Mutations at the interface of a minibinder with Hcp

The starting design is a 63-residue minibinder that lays its third strand along a strand of Hcp, the type VI secretion system tube protein from Morganellaceae, and rests its helix on the adjoining sheet. All structures and outcomes described here are computed predictions, not experimental measurements.

Hcp sequence: MANMIYVTIKGESQGLISQGCSTLDSIGNRYQNGFENKIMVLQFNHGLTVAQHVNYQPVNFIKLLDKSSPLLMIAAANREKLELTFDIYRTSSIGSQELFYSILLTGARICDLNVNYPHVINDNNGQPEEVVSVQYANITCRHHMAGTSGYLIWDEMVY

Starting binder: SRVEEAELPGASVVLRYPEDEDDPNGIVTLESTLVQGASDEAVDAFAAARDRFMALAQRILSN

Predicted complex (target, then binder):
Amino acid sequence: MANMIYVTIKGESQGLISQGCSTLDSIGNRYQNGFENKIMVLQFNHGLTVAQHVNYQPVNFIKLLDKSSPLLMIAAANREKLELTFDIYRTSSIGSQELFYSILLTGARICDLNVNYPHVINDNNGQPEEVVSVQYANITCRHHMAGTSGYLIWDEMVY
Amino acid sequence: SRVEEAELPGASVVLRYPEDEDDPNGIVTLESTLVQGASDEAVDAFAAARDRFMALAQRILSN
């Protein structure tokens, strides 16, 4: 069984942005029961550098175009403060999905949105995808089965 | 400096850190990628690399 990645996004102004994103009317037959208010994450990329000075790269993730897409555009335009919870699930020995690892971003803001529409003539079963880049003030990583967690702080340089 | 890396179906990790893990001027970097549907092995490698990064980073950042 394949392991799954989902993100829950809450906006300070808009509330639960990920609401209804994994449903039939949002992403069609690609949704899975039990994840209706989460966004399926196709890929997660993250660079981290720590020296005497704390430097973090934005988190990048790829998602299908879904109900959250126009809300994320609004969040980006308004510099809306977000909370993102990435949940990574494993299939247990009895076949159920178990939460294995989580990454929590707080004080987060979208720094880039990019939508890739597949080439019309070469429609290689492509669906529109959206690449989201997020800056954040805090990151927490949790390994649920081991009970460990890490906490790092990134203050955005505005001035 | 040292480099630890793994390239697995659905995950990629590259961890760089100083030979002396207690070097107060050391730099620790992690690049990590996880793809939907990654194997258990790939997910384990992704999580383990992040755990190791945190341990190395805390040694650099300690007062």

Binder V28, L30, S32, L34 and Q36 pair through their backbones with Hcp V50, L48, H46, F44 and L42, and the following loop hydrogen-bonds to Hcp N3. Binder L34, V43 and F46 cover a hydrophobic patch around Hcp I88, while binder D40 and D44 form salt bridges with Hcp R90. All mutations are in the binder.

T29S+V35W+M54F strengthens predicted binding over the start. Binder M54 has no steady contact, whereas the F54 ring reaches Hcp C141, plausibly extending the hydrophobic interface. Binder S29 and W35 keep their predecessors' partners, Hcp T49 and Q43. The contributions cannot be separated, and all three mutations are carried forward.

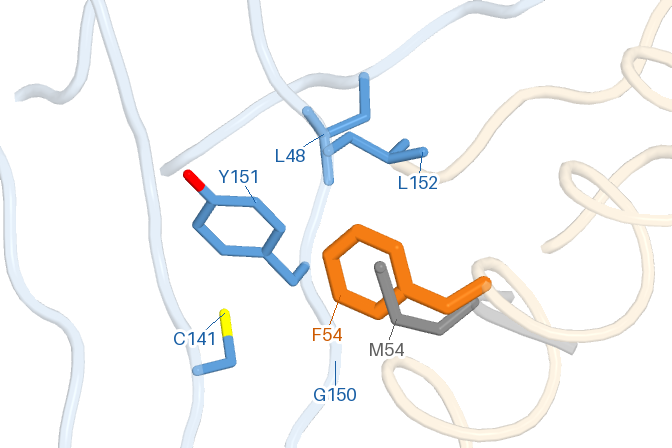
M54F is shown near Hcp L48, C141 and L152, with the old side chain gray, the new one orange and target residues blue. Only one of the repeated predictions is pictured each time, with dashes for its possible hydrogen bonds; some don't hold up in repeat predictions, and the text doesn't count them.

Adding G26M+A42G is favored by the calculation, and both are kept. Binder loop position 26 only grazes Hcp V50 and A51 as either residue, and helix position 42 has no steady contact before or after. Their contacts do not explain the gain.

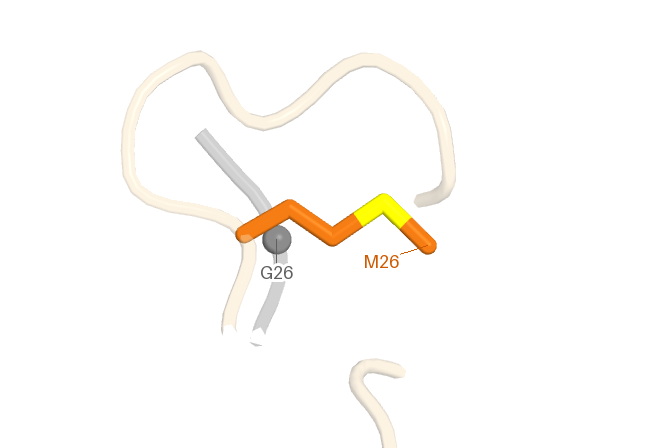
G26M is shown, with no Hcp residue close enough to be drawn.

I60R is expected to help, and it joins the best design so far. Near the end of the binder helix, arginine preserves the isoleucine's contact with Hcp V50 and adds a hydrogen bond to the backbone of Hcp A51. A nonpolar stem with a polar tip may suit this edge of the site.

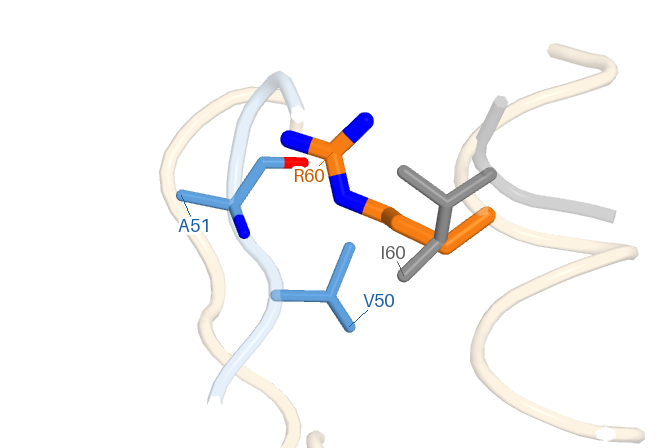
I60R is shown beside Hcp V50 and A51.

With L34I+S39Y, predicted binding is far weaker, and the pair is dropped. Beforehand, binder L34 rests against Hcp I5 and I88, and the backbone of binder S39 bonds to Hcp N3. The mutant cannot be placed reliably, so a poor fit of the β-branched isoleucine or the bulky tyrosine is only conjecture.

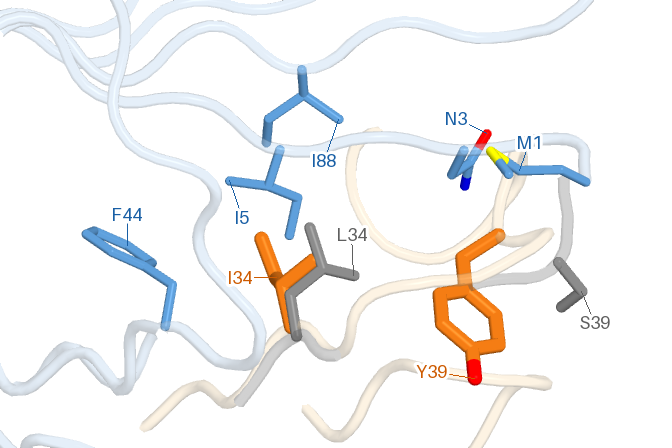
L34I+S39Y is shown with Hcp N3, I5, F44 and I88.

The calculation favors M26G+S32E, which becomes the best design so far. Binder position 26 returns to glycine and remains peripheral. Binder E32 keeps the strand pairing with Hcp H46, trading the serine's additional bond to that backbone for one from its own backbone to Hcp N45. Binder R50 also gains contact with Hcp C141. A small resettling of the interface may be responsible, but neither mutation is isolated.

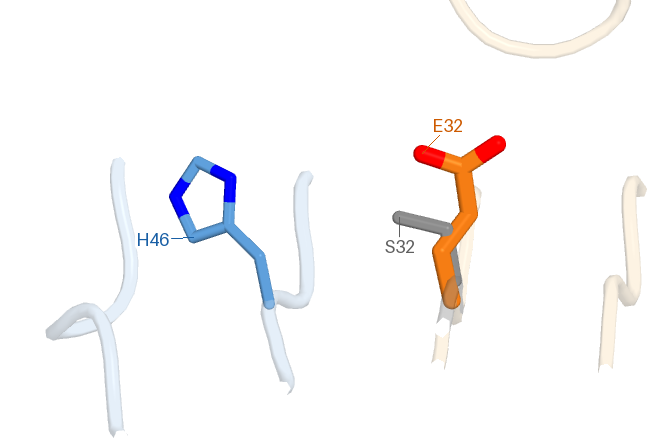
S32E is shown next to Hcp H46.

L34F+F46W+R50Y is expected to hurt greatly and is not kept. Binder F34 retains the leucine's partners, but W46 loses Hcp F44, and binder Y50 loses Hcp Y101 while still bonding to Hcp H46. Together, these bulky rings may fit the hydrophobic patch less closely.

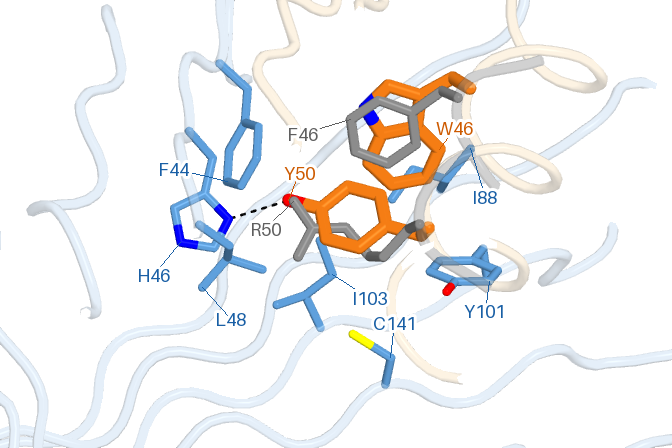
R50Y and F46W are shown among Hcp F44, H46, I88, Y101 and I103.

L30F leaves predicted binding about the same, so leucine stays. The ring adds contacts with Hcp G47 and L48 and preserves the backbone pairing. Losses elsewhere, including that between binder F46 and Hcp Y101, may offset the extra surface.

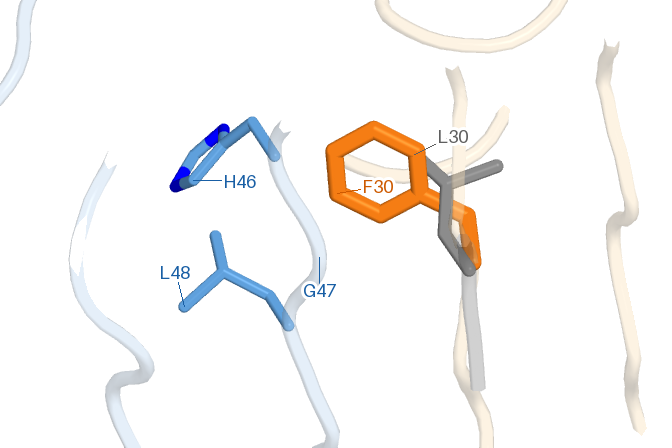
L30F is shown alongside Hcp H46, G47 and L48.

D44Q+F53W+R60D is strongly disfavored by the calculation and is set aside. Neutral binder Q44 loses the salt bridge to Hcp R90, and binder D40 loses some contact with the same arginine. Binder W53 keeps the phenylalanine's contacts with Hcp L48, T49 and V50 and adds V54. Binder position 60, now marginal even as arginine, remains so. A looser hold on Hcp R90 is a plausible cause, though the larger ring or the charge reversal could contribute.

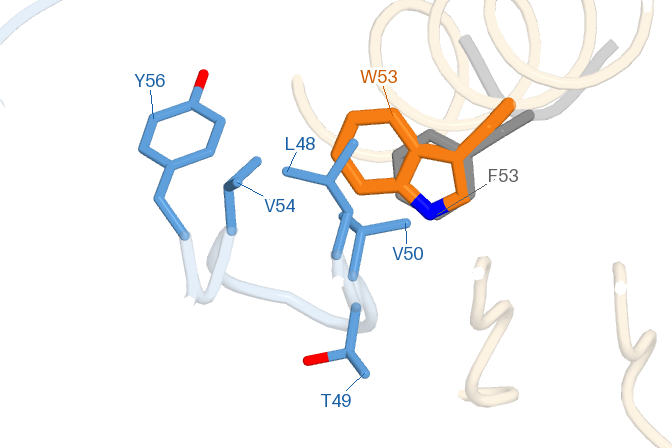
F53W is shown with Hcp L48, T49, V50 and V54.

Predicted binding is weaker with D40I, and aspartate is retained. Binder D40, at the start of the helix, hydrogen-bonds to Hcp N3 and pairs its charge with Hcp R90. An isoleucine side chain can do neither and only brushes them, suggesting that this position needs a polar group.

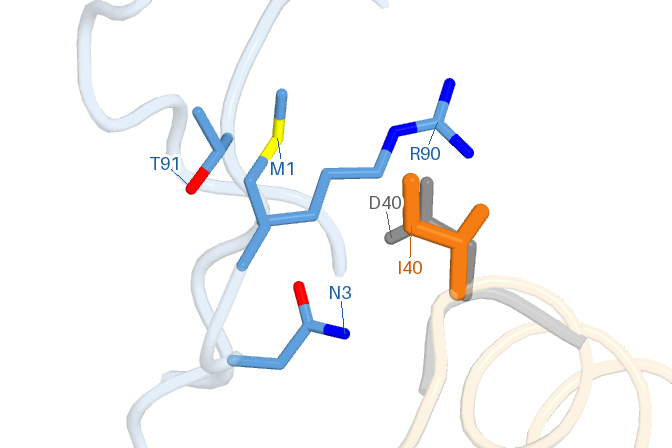
D40I is shown near Hcp N3, R90 and T91.

D40S+L61M makes little difference in the calculation and is not adopted. Binder S40 loses the salt bridge but keeps a hydrogen bond to Hcp N3, while binder position 61 shifts from Hcp V50 to V54. Set beside D40I, this suggests that the hydrogen bond matters more than the charge, unless the methionine compensates.

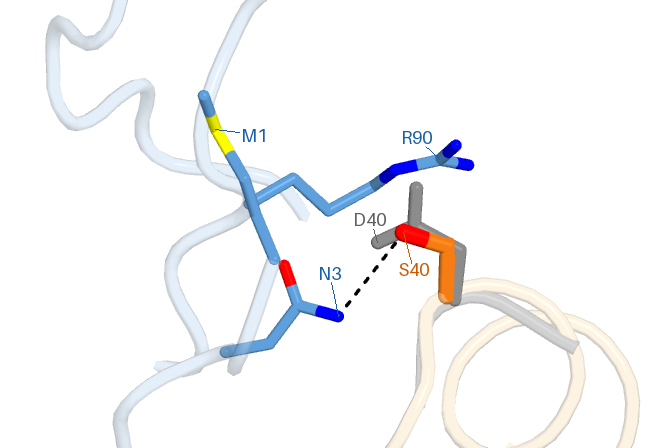
D40S is shown with Hcp M1, N3 and R90.

The reversion S29T is predicted to be roughly neutral, and serine stays. Either small hydroxyl residue lies against Hcp T49, so the first mutant's gain probably owes more to its other mutations.

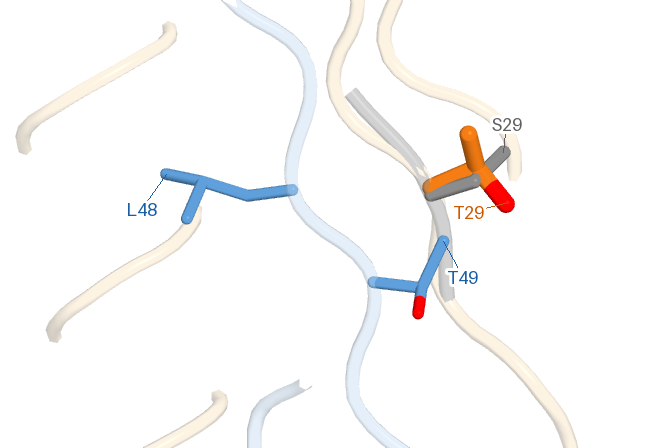
S29T is shown beside Hcp L48 and T49.

L30F+Q36W+A38Q sharply weakens predicted binding and is discarded. In the best design so far, binder Q36 hydrogen-bonds to the backbone of Hcp I5 and V41, and the backbone of binder A38 holds Hcp N3. The mutant has no dependable modelled placement. Since L30F alone is tolerated, suspicion falls on the enlarged loop residues, which may disrupt this close polar network.

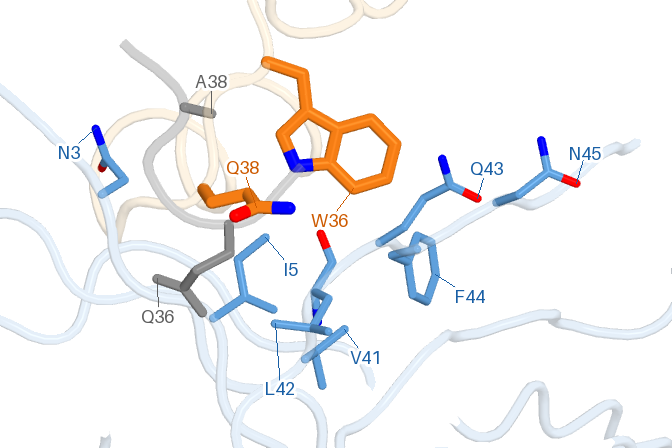
Q36W and A38Q are overlaid on the earlier design's pose, near Hcp N3, I5, V41 and L42.

The calculation heavily disfavors L30E+F53Y, and neither is carried forward. Binder L30 and F53 both meet Hcp L48, from the strand and helix respectively. A charge and a hydroxyl could be costly to bury there, but the mutant's position on Hcp is too uncertain to confirm this.

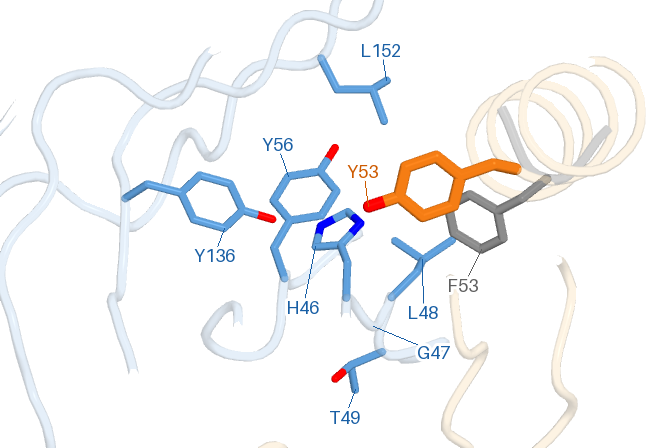
F53Y is shown with Hcp L48, T49 and Y56.

V43F+F46L+A47E is expected to hurt and is dropped. Binder F43 still touches Hcp I88 and F100, exchanging N3 for Y101. Binder L46, however, loses the phenylalanine's contacts with Hcp F44, I88, Y101 and I103, and binder E47 scarcely reaches Hcp Y101, where the alanine rests. Removing the central ring is a likely cause, though it is not tested alone.

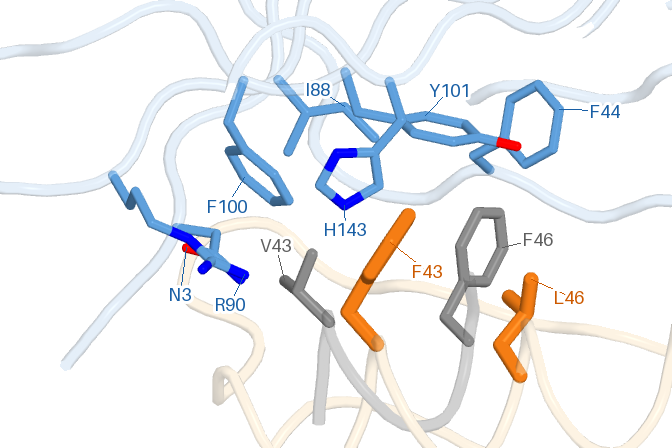
V43F and F46L are shown among Hcp F44, I88, F100 and Y101.

For L34Y+F53R, predicted binding is much weaker, leaving the best design so far unchanged. Binder L34 and F53 cover largely nonpolar surfaces, around Hcp I5 and I88 and Hcp L48 and V50 respectively. Polar replacements probably suit these poorly, although no reliable complex emerges to show how.

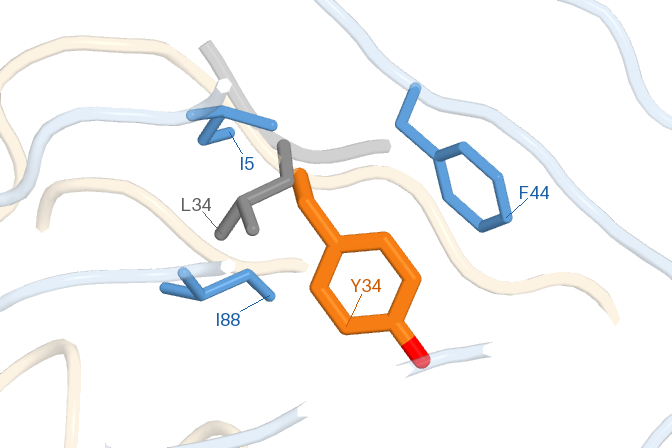
L34Y is shown with Hcp I5, F44 and I88.

W35I+Q36M+R60M is disfavored by the calculation and is not retained. Binder I35 still contacts Hcp Q43, and binder M60 settles against Hcp A51. Binder M36 preserves the glutamine's packing and backbone pairing but, lacking a side-chain amide, loses the bonds to Hcp I5 and V41, which may explain the decline.

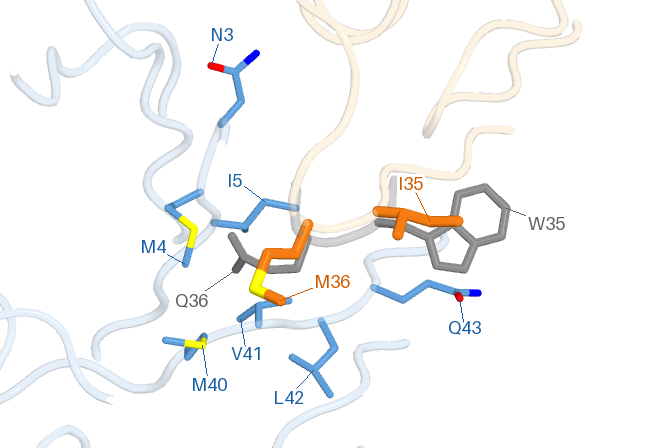
Q36M and W35I are shown near Hcp I5, V41, L42 and Q43.

The best design overall carries T29S+S32E+V35W+A42G+M54F+I60R. Its predicted binding is far stronger than that of the start, and its interface is modelled with confidence.

Final binder: SRVEEAELPGASVVLRYPEDEDDPNGIVSLEETLWQGASDEGVDAFAAARDRFFALAQRRLSN

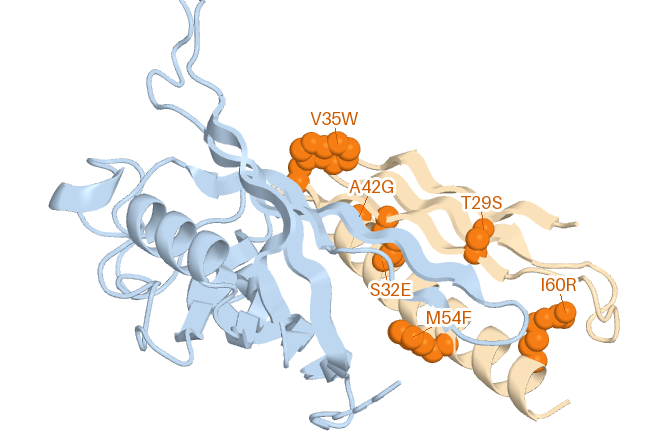
The final complex is shown with Hcp pale blue, the binder pale orange and the side chains that differ from the start as orange spheres.

Against this target, the predictions favor a binder strand paired along Hcp L42 to V50, followed by a glutamine at binder position 36 that bonds to the target backbone and a compact loop beside Hcp N3. They favor leucine at binder position 34 and phenylalanines at 46, 53 and probably 54 over the hydrophobic sheet, with binder R50 reaching Hcp H46 and Y101. Binder position 40 appears to need a small hydrogen-bonding side chain for Hcp N3, and position 44 probably an acid for Hcp R90, while positions 29 and 30 tolerate conservative changes. Although much of the evidence comes from combined mutations, the predictions argue against bulky loop residues, polar groups on the hydrophobic patches, a smaller residue at binder position 46, and several larger rings crowded into the center of the interface.